User: The target is a bacterial aldoketomutase, with this sequence: MIRGEQMATTVGQYCIKVSDLDRSVHFYVDLLGLKVQGRTEIPNVNEVHLAADSGGGRLQLAKFAETMSPQPLDHGNALWKTYINVDDCQATWQRVVDAGYTSVMDPERLERWPVIVAFVYDPDGYLIELIQHDGPRPGE

The starting binder is a nanobody, numbered sequentially along its chain: EVQLVESGGGLVQAGGSLRLSCVASGITVESSILAWYRQPPGNERDWVATIYRSNINYADSVKGRFTVSRDNAKNTLYLQMNSLEPEDTATYYCWDIMNRIWGQGTLVTVSS

Folding the sequences together gives this model.
């Protein structure tokens, strides 16, 4: 057993700056359904770590002190989207738009893949793809 | 192989109108998720509108003034811009979300 145990290289988490930690937690937890897995407070940075209860990808929300991070946040032009798997795209999207957030694309079934997809902006203007898979993946 | 080519930009006075075109090849505009974005001078690209099949979404800043349409026979996406204001000055791009292809852009300048 000792020789057979290894830690594989994995993607740990993707980290984004946010302008208001509570607002972003509400968006990702209450509206999207992620769960708080932990919090970290260090000088000038408060962090919330999000994932599903079942694990999977992690998202860190980081609020920097205003003296260390100018407002408004500057995304640059390279950040494309955050891809969030959801059980029910229509219901999740509805909660997001009912809360006043922008819908870039309403829920639509795509022709090319067995998915329902919507695009919304989060509180800081990050593009979020909400994707519902409409059936088992090959090999699952 | 996929190409998007914008045209129709130019100089227009505030309150005026302009129609932009985006001619597609390698995809079918009728079945693609297409968007208009704009980049004001010295700023980030901003989302303007998205079209997929019969569903069209607009940014709040352009609702009621801009209209997206397409001509499937010409494989062309349009952006009709009315009641233009100086803050609409930008390079306008069409974007194919799923193939990740941008056009080269067309400049719109709105003079006050």
């Amino acid at each position: 057993m000792i020789r057979g145990e290894q830690m594989a290289t994995t993607v740990g988490q993707y980290c984004i700056k946010v302008s208001d930690l509570d607002r972003s937690v509400h968006f990702y937890v209450d509206l999207l359904g992620l769960k708080v897995q932990g919090r970290t407070e260090i000088p000038n940075v408060n962090e919330v770590h999000l994932a599903a209860d079942s694990g999977g990808g992690r998202l860190q929300l980081a609020k920097f002190a205003e003296t260390m991070s100018p407002q408004p946040l500057d995304h640059g032009n390279a950040l494309w989207k955050t891809y969030i798997n959801v059980d029910d795209c229509q219901a999740t999207w509805q909660r997001v738009v009912d809360a006043g957030y922008t819908s870039v694309m309403d829920p639509e079934r795509l022709e090319r893949w067995p998915v329902i997809v919507a695009f919304v902006y989060d509180p800081d203007g990050y593009l979020i793809e909400l994707i519902q898979h409409d059936g088992p993946r090959p090999g699952e | 192989e996929v190409q998007l080519v914008e045209s129709g930009g130019g100089l227009v006075q505030a309150g005026g109108s302009l129609r932009l075109s985006c001619v597609a090849s390698g995809i079918t505009v009728e079945s693609s998720i297409l968007a208009w974005y704009r980049q004001p001078p010295g700023n980030e690209r901003d989302w303007v509108a998205t079209i997929y099949r019969s569903n069209i979404n607009y940014a709040d800043s352009v609702k009621g003034r801009f209209t997206v349409s397409r001509d499937n026979a010409k494989n062309t996406l349009y952006l009709q811009m009315n009641s233009l204001e100086p803050e609409d000055t930008a390079t306008y791009y069409c974007w194919d979300i799923m193939n990740r292809i941008w056009g080269q852009g067309t400049l719109v300048t709105v003079s006050s």

Advisor: All the structures and outcomes here are model-based predictions, and none has been tested experimentally.

User: The first step puts valine in place of the binder's Met98. Is the variant predicted to hold onto the target as well as before?

Advisor: No, it is predicted to hold on less well. Met98, in CDR3, rests against the target's Trp113, and with valine the binder cannot be placed reliably. A short, branched side chain may fit this spot poorly. The starting design remains the current lead.

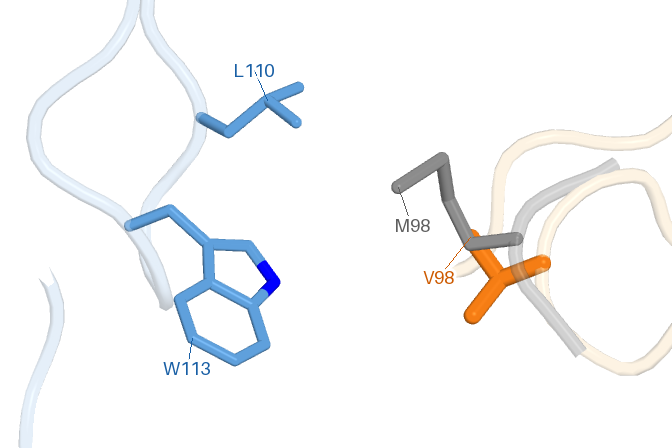
Valine in place of Met98 near the target's Leu110 and Trp113, with the old side chain gray, the new one orange and target residues blue. Here and below, any dashes link polar atoms that lie close in one sampled model; some don't hold up in repeat predictions, and the text doesn't count them.

User: Does isoleucine in place of Asn55 strengthen the predicted binding?

Advisor: No, predicted binding gets much weaker. Asn55, in CDR2, lies against the target's Glu108 and hydrogen-bonds to it. The variant has no dependable bound structure, but isoleucine's side chain cannot form that bond, and hydrocarbon probably makes a poor neighbour for the carboxylate.

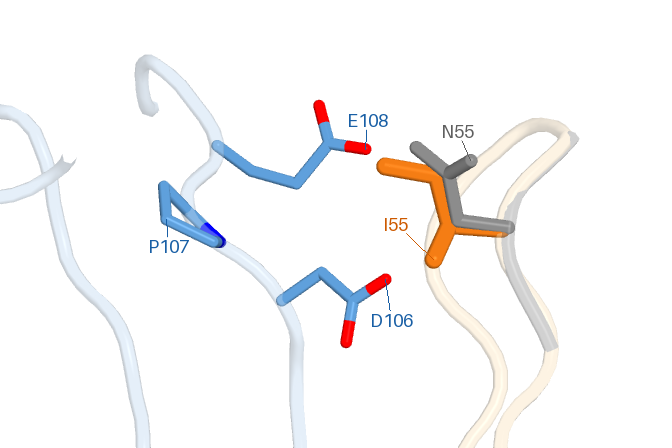
Isoleucine in place of Asn55, overlaid on the earlier design's pose, with the target's Asp106, Pro107 and Glu108.

User: Choose one label for lysine in place of Tyr52 together with aspartate in place of Arg53: beneficial, detrimental or neutral.

Advisor: Detrimental, by prediction. In the current lead's CDR2, Tyr52 leans on the target's Glu108 and Leu110, while Arg53 forms a salt bridge with its Glu111. How the variant sits is uncertain. Losing the ring could hurt, as could facing a glutamate with another acid, and this step cannot separate the two.

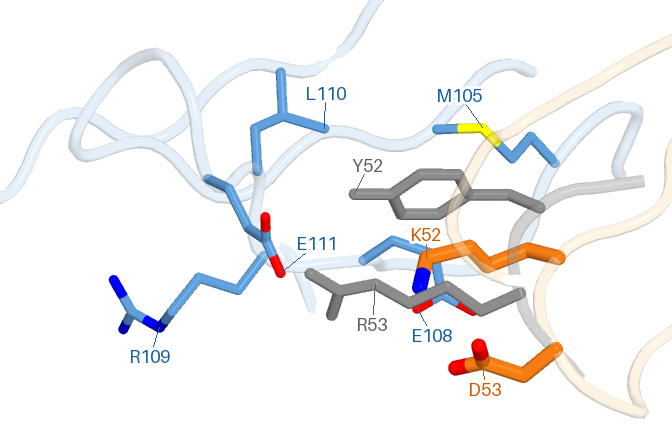
Lysine and aspartate in place of Tyr52 and Arg53, with target residues including Glu108, Leu110 and Glu111.

User: Would glutamine in place of Asn55, plus glutamate in place of Met98, be expected to make a weaker binder?

Advisor: Not weaker; stronger, in fact, in the prediction. Gln55 keeps the hydrogen bond to the target's Glu108 and also reaches its Asp106, touching it and bonding to its backbone. Glu98 only grazes the target's Leu110 and Trp113, giving up methionine's packing. Elsewhere, binder Tyr52 gains a bond to the backbone of target Glu111, while binder Thr50 stops packing against target Val104 and binder Asn57 loses its bond to the backbone of target Ser103. Neither replacement can take the credit from this step alone. Both go forward in the current lead.

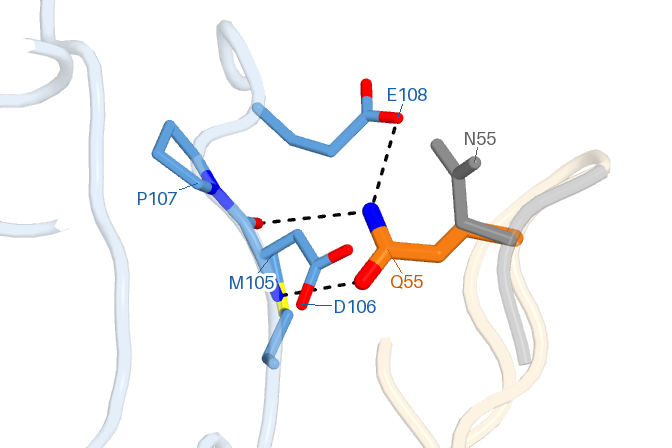
Glutamine in place of Asn55, beside the target's Met105, Asp106, Pro107 and Glu108.

User: With asparagine back in place of Gln55, is the variant predicted to bind less well than the current lead?

Advisor: No, about as well, according to the model. Like glutamine, asparagine now bonds to the target's Glu108 and Asp106 backbone. It no longer packs against Asp106, but binder Thr50 settles back onto target Val104. This variant differs from the start only by Glu98, which suggests that Glu98 supplies much of the previous gain, although its faint contacts do not explain how. The current lead keeps Gln55.

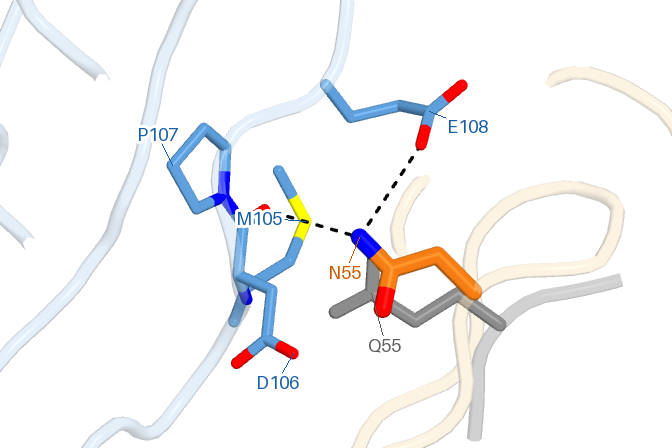
Asparagine in place of Gln55, beside the target's Met105, Asp106, Pro107 and Glu108.

User: I only have budget for variants predicted to improve binding. Does arginine in place of Asn57 qualify?

Advisor: It doesn't; computed binding drops sharply. Asn57, in CDR2, touches the target's Val104 and hydrogen-bonds to its Asp106. Arginine could in principle pair with that aspartate, yet no trustworthy complex emerges. Its broad guanidinium group may be hard to accommodate here.

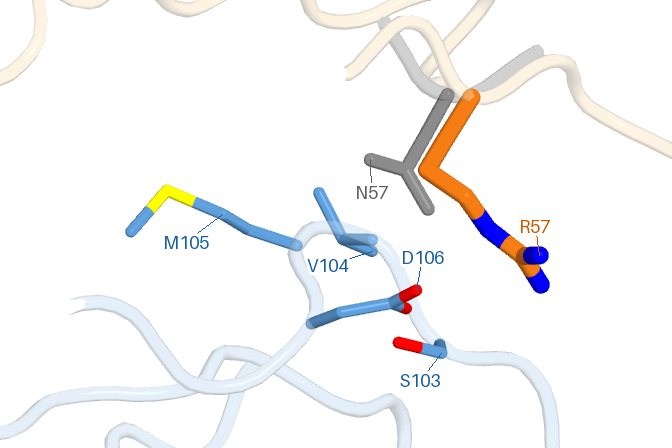
Arginine in place of Asn57, with the target's Ser103, Val104, Met105 and Asp106.

User: With arginine in place of Ile97 and histidine in place of Arg100, does the modelled binder still hold on as well?

Advisor: No, it is predicted to hold on far less well. Both CDR3 residues meet aromatic rings on the target, Ile97 at Phe119 and Arg100 at Trp80, and the variant has no clear placement. Pushing a charge into a hydrophobic contact is a plausible cause, though the histidine may contribute too.

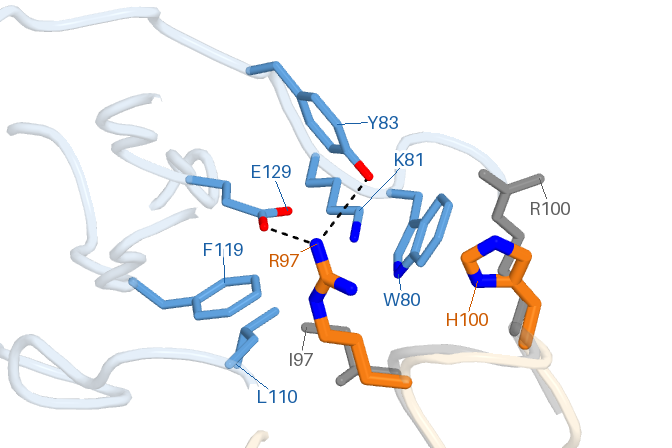
Arginine and histidine in place of Ile97 and Arg100, with target residues including Trp80, Lys81 and Phe119.

User: Does lysine in place of Ile56 strengthen binding in the model?

Advisor: No, predicted binding stays about the same. Although this position lies in CDR2, neither side chain makes lasting contact with the target, which probably explains why such different chemistry is tolerated. Ile56 stays.

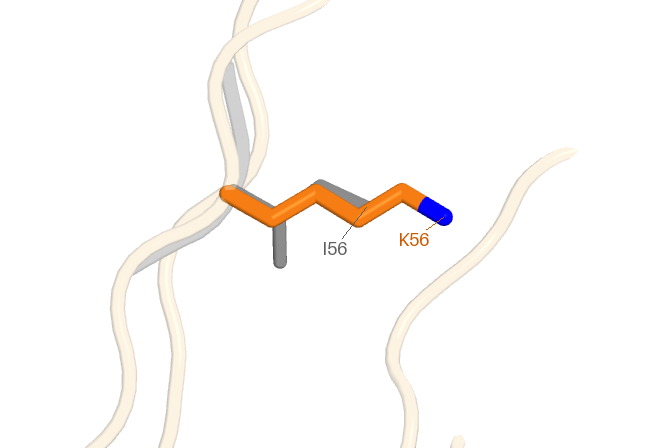
Lysine in place of Ile56, with no target residue near enough to be drawn.

User: Is glycine in place of Asn57 beneficial, detrimental or neutral?

Advisor: Strongly detrimental, as predicted. Glycine has no side chain to take over asparagine's contacts with the target's Val104 and Asp106, and it may also loosen the binder's backbone. These are inferences, since the variant's bound arrangement is unresolved.

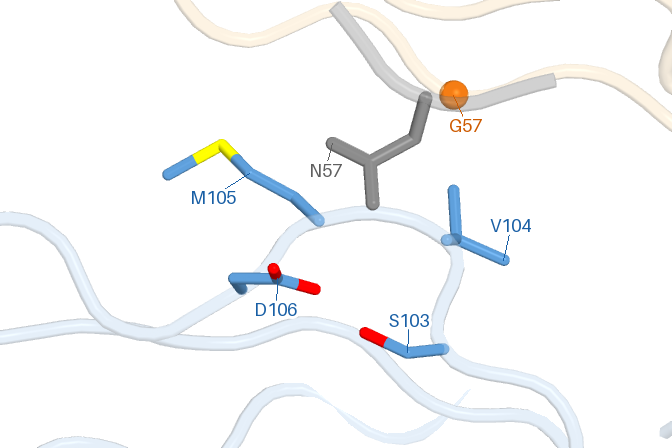
Glycine in place of Asn57, with the target's Ser103, Val104, Met105 and Asp106.

User: I wonder whether leucine in place of both Tyr52 and Arg53 gives a weaker predicted binder.

Advisor: Yes, a much weaker one is predicted, with no reliable fit to the target. In the current lead, Tyr52 lies against the target's Glu108 and Leu110 and bonds to the backbone of its Glu111, whose charge pairs with Arg53. Leucine side chains offer neither hydrogen bonds nor charge, so hydrophobic bulk alone seems insufficient for this pair.

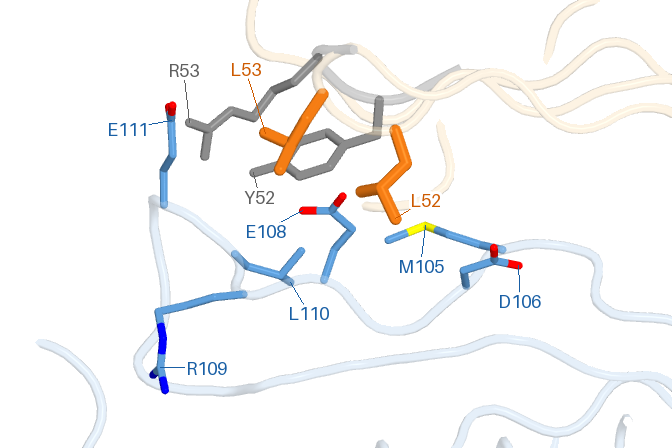
Leucines in place of Tyr52 and Arg53, overlaid on the earlier design's pose, near the target's Glu108, Leu110 and Glu111.

User: Is serine in place of Ile33 expected to leave the variant binding less well than the current lead?

Advisor: Yes, far less well, in the prediction. Ile33, in CDR1, nestles against the target's Met105 and Leu110. With serine, the model finds no convincing way to seat the binder. A small polar group probably cannot cover those hydrophobic side chains.

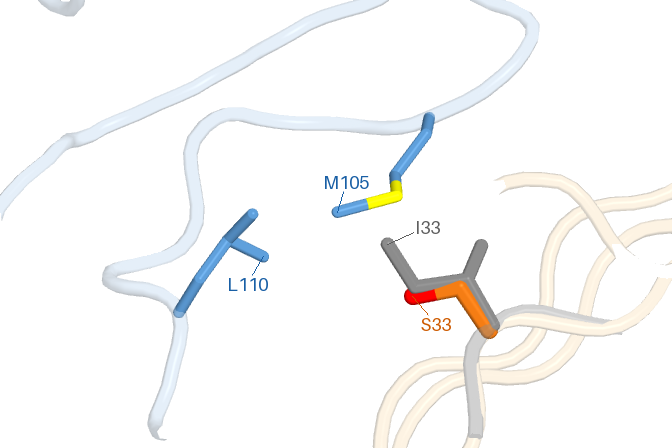
Serine in place of Ile33, overlaid on the earlier design's pose, with the target's Met105 and Leu110.

User: Does asparagine in place of Arg100 qualify for my improvements-only budget?

Advisor: It qualifies; predicted binding goes up greatly. Asn100 rests on the target's Trp80, as arginine does, and the new contacts appear elsewhere. The binder's framework residues Tyr37 and Glu44 hydrogen-bond to the target's Tyr121 and His75, respectively, and binder Thr50 packs against target Val104 again. A shorter, uncharged side chain may let this whole face settle more snugly. Asn100 joins Gln55 and Glu98 in the current lead.

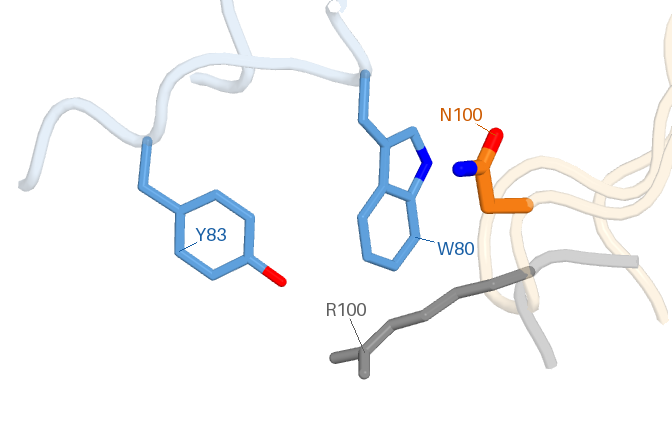
Asparagine in place of Arg100, with the target's Trp80 and Tyr83.

User: With tyrosine in place of Asn100, is the predicted hold as good as before?

Advisor: No, the predicted hold is weaker. Tyrosine keeps the contact with the target's Trp80 and adds a hydrogen bond to the backbone of its Asn77, but binder Glu44 loses a bond to target His75. As with arginine, a large residue here may disturb how the framework sits, so a new local bond need not help overall.

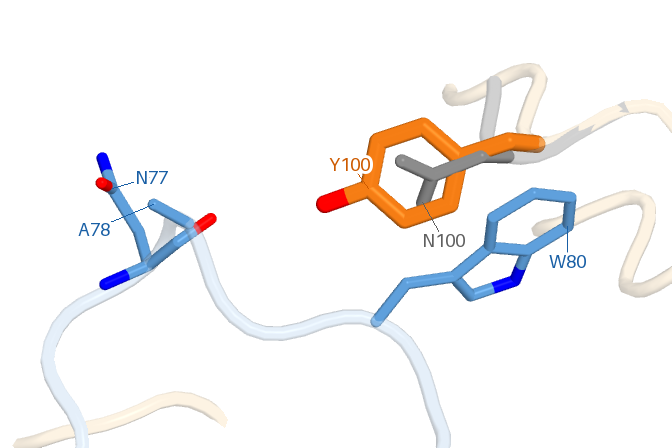
Tyrosine in place of Asn100, with the target's Asn77, Ala78 and Trp80.

User: Do phenylalanine in place of Ser31 and proline in place of Arg53 strengthen computed binding?

Advisor: No, computed binding gets far weaker. Ser31, in CDR1, just brushes the target's Glu111, and phenylalanine finds no consistent partner. Proline gives up the salt bridge to Glu111 for a glancing touch on the target's Glu108. The binder also shifts: its Glu44 loses a bond to target His75, its Tyr52 leaves target Leu110, and its Gln55 loses the bond to the target's Asp106 backbone. The missing charge and proline's rigidity are plausible causes, but phenylalanine may share the blame.

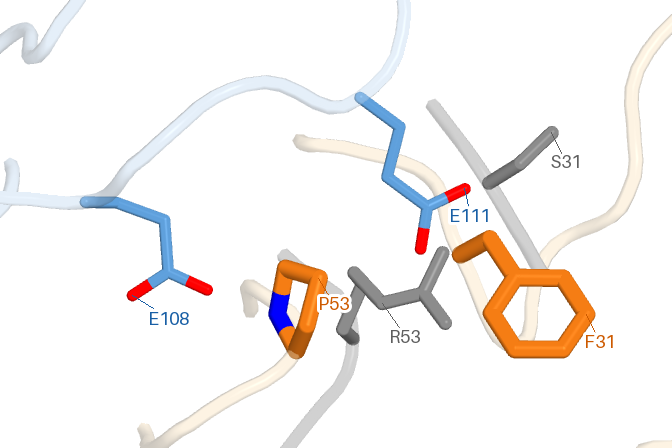
Proline in place of Arg53 and phenylalanine in place of Ser31, with the target's Glu108 and Glu111.

User: Which label fits glutamate in place of Tyr52: beneficial, detrimental or neutral?

Advisor: Detrimental, by a wide predicted margin. In the current lead, Tyr52 covers the target's Met105, Glu108 and Leu110. Glutamate loses Leu110, keeps the other two, and touches target Asp106, bonding to its backbone. That brings its negative charge close to both Asp106 and Glu108. Binder Arg53 gains a salt bridge to target Glu108, but binder Glu44 loses its bonds to target His75, and the backbone of binder Ile97 loses its bond to target Trp80. Repulsion and the missing ring probably outweigh the gains.

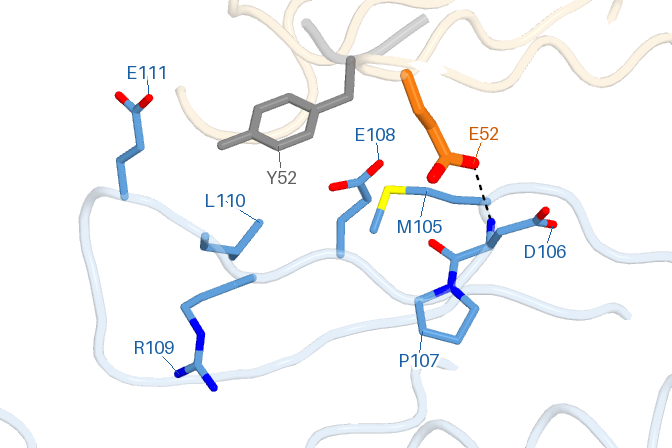
Glutamate in place of Tyr52, with target residues including Met105, Asp106, Glu108 and Leu110.

User: Would lysine in place of Asn57 be expected to make a weaker binder?

Advisor: Not weaker, just about equivalent in the prediction. Lysine trades the hydrogen bond to the target's Asp106 for a salt bridge, and extends the contact with its Val104 along Ser103, Met105 and Asp106. Since arginine fares so poorly here, albeit in an earlier lead, shape seems to matter: the slimmer lysine may fit where guanidinium cannot. Asn57 stays.

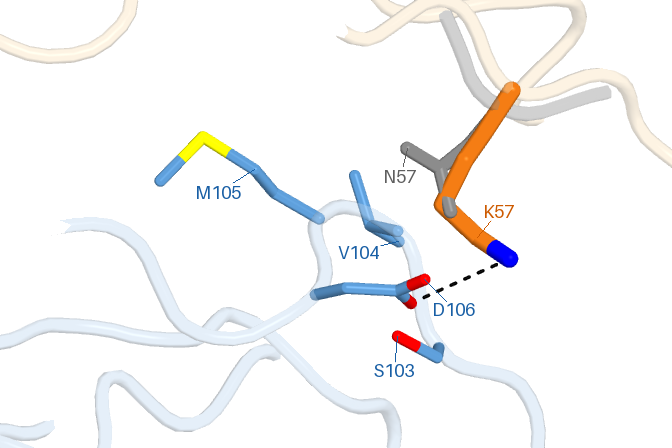
Lysine in place of Asn57, with the target's Ser103, Val104, Met105 and Asp106.

User: Which design comes out best overall?

Advisor: The one with glutamine in place of Asn55, glutamate in place of Met98 and asparagine in place of Arg100. It is predicted to bind far better than the start, and its interface is modelled with confidence. Its sequence is: EVQLVESGGGLVQAGGSLRLSCVASGITVESSILAWYRQPPGNERDWVATIYRSQINYADSVKGRFTVSRDNAKNTLYLQMNSLEPEDTATYYCWDIENNIWGQGTLVTVSS

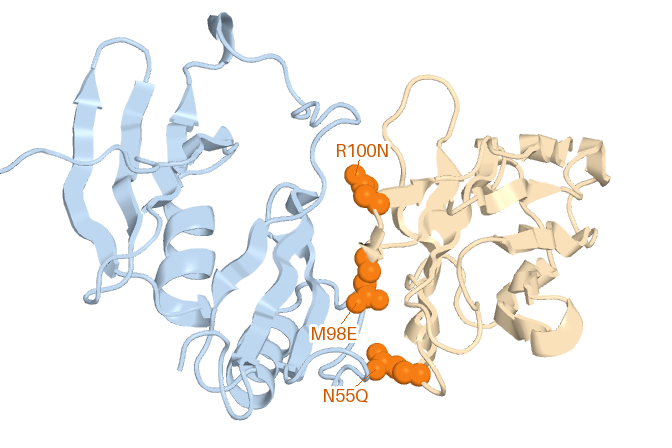
The whole final complex, with the target pale blue, the binder pale orange and the side chains that differ from the start as orange spheres.

User: What does this target want from a binder?

Advisor: The predictions favor a CDR2 that complements the target's acidic Asp106, Glu108 and Glu111. That means tyrosine at binder position 52, an amide such as asparagine or glutamine at 55, and asparagine or lysine at 57. Arginine at 53 supplies a salt bridge, though no replacement tests it alone.

They also favor hydrophobic cover, with binder Ile33 on target Met105 and, less certainly, binder Ile97 on target Phe119. At binder position 100, compact asparagine does better beside target Trp80 than arginine or tyrosine, and glutamate appears helpful at 98 for unclear reasons. The binder's Trp47 and Trp95 add packing, and its Tyr37, Glu44 and Thr50 add hydrogen bonds, but no step varies them.

In the binder, the predictions argue against glutamate at 52, isoleucine at 55, glycine or arginine at 57, serine at 33 and valine at 98. Overall, they favor side chains that suit their neighbours on the target while leaving the binder's other contacts intact.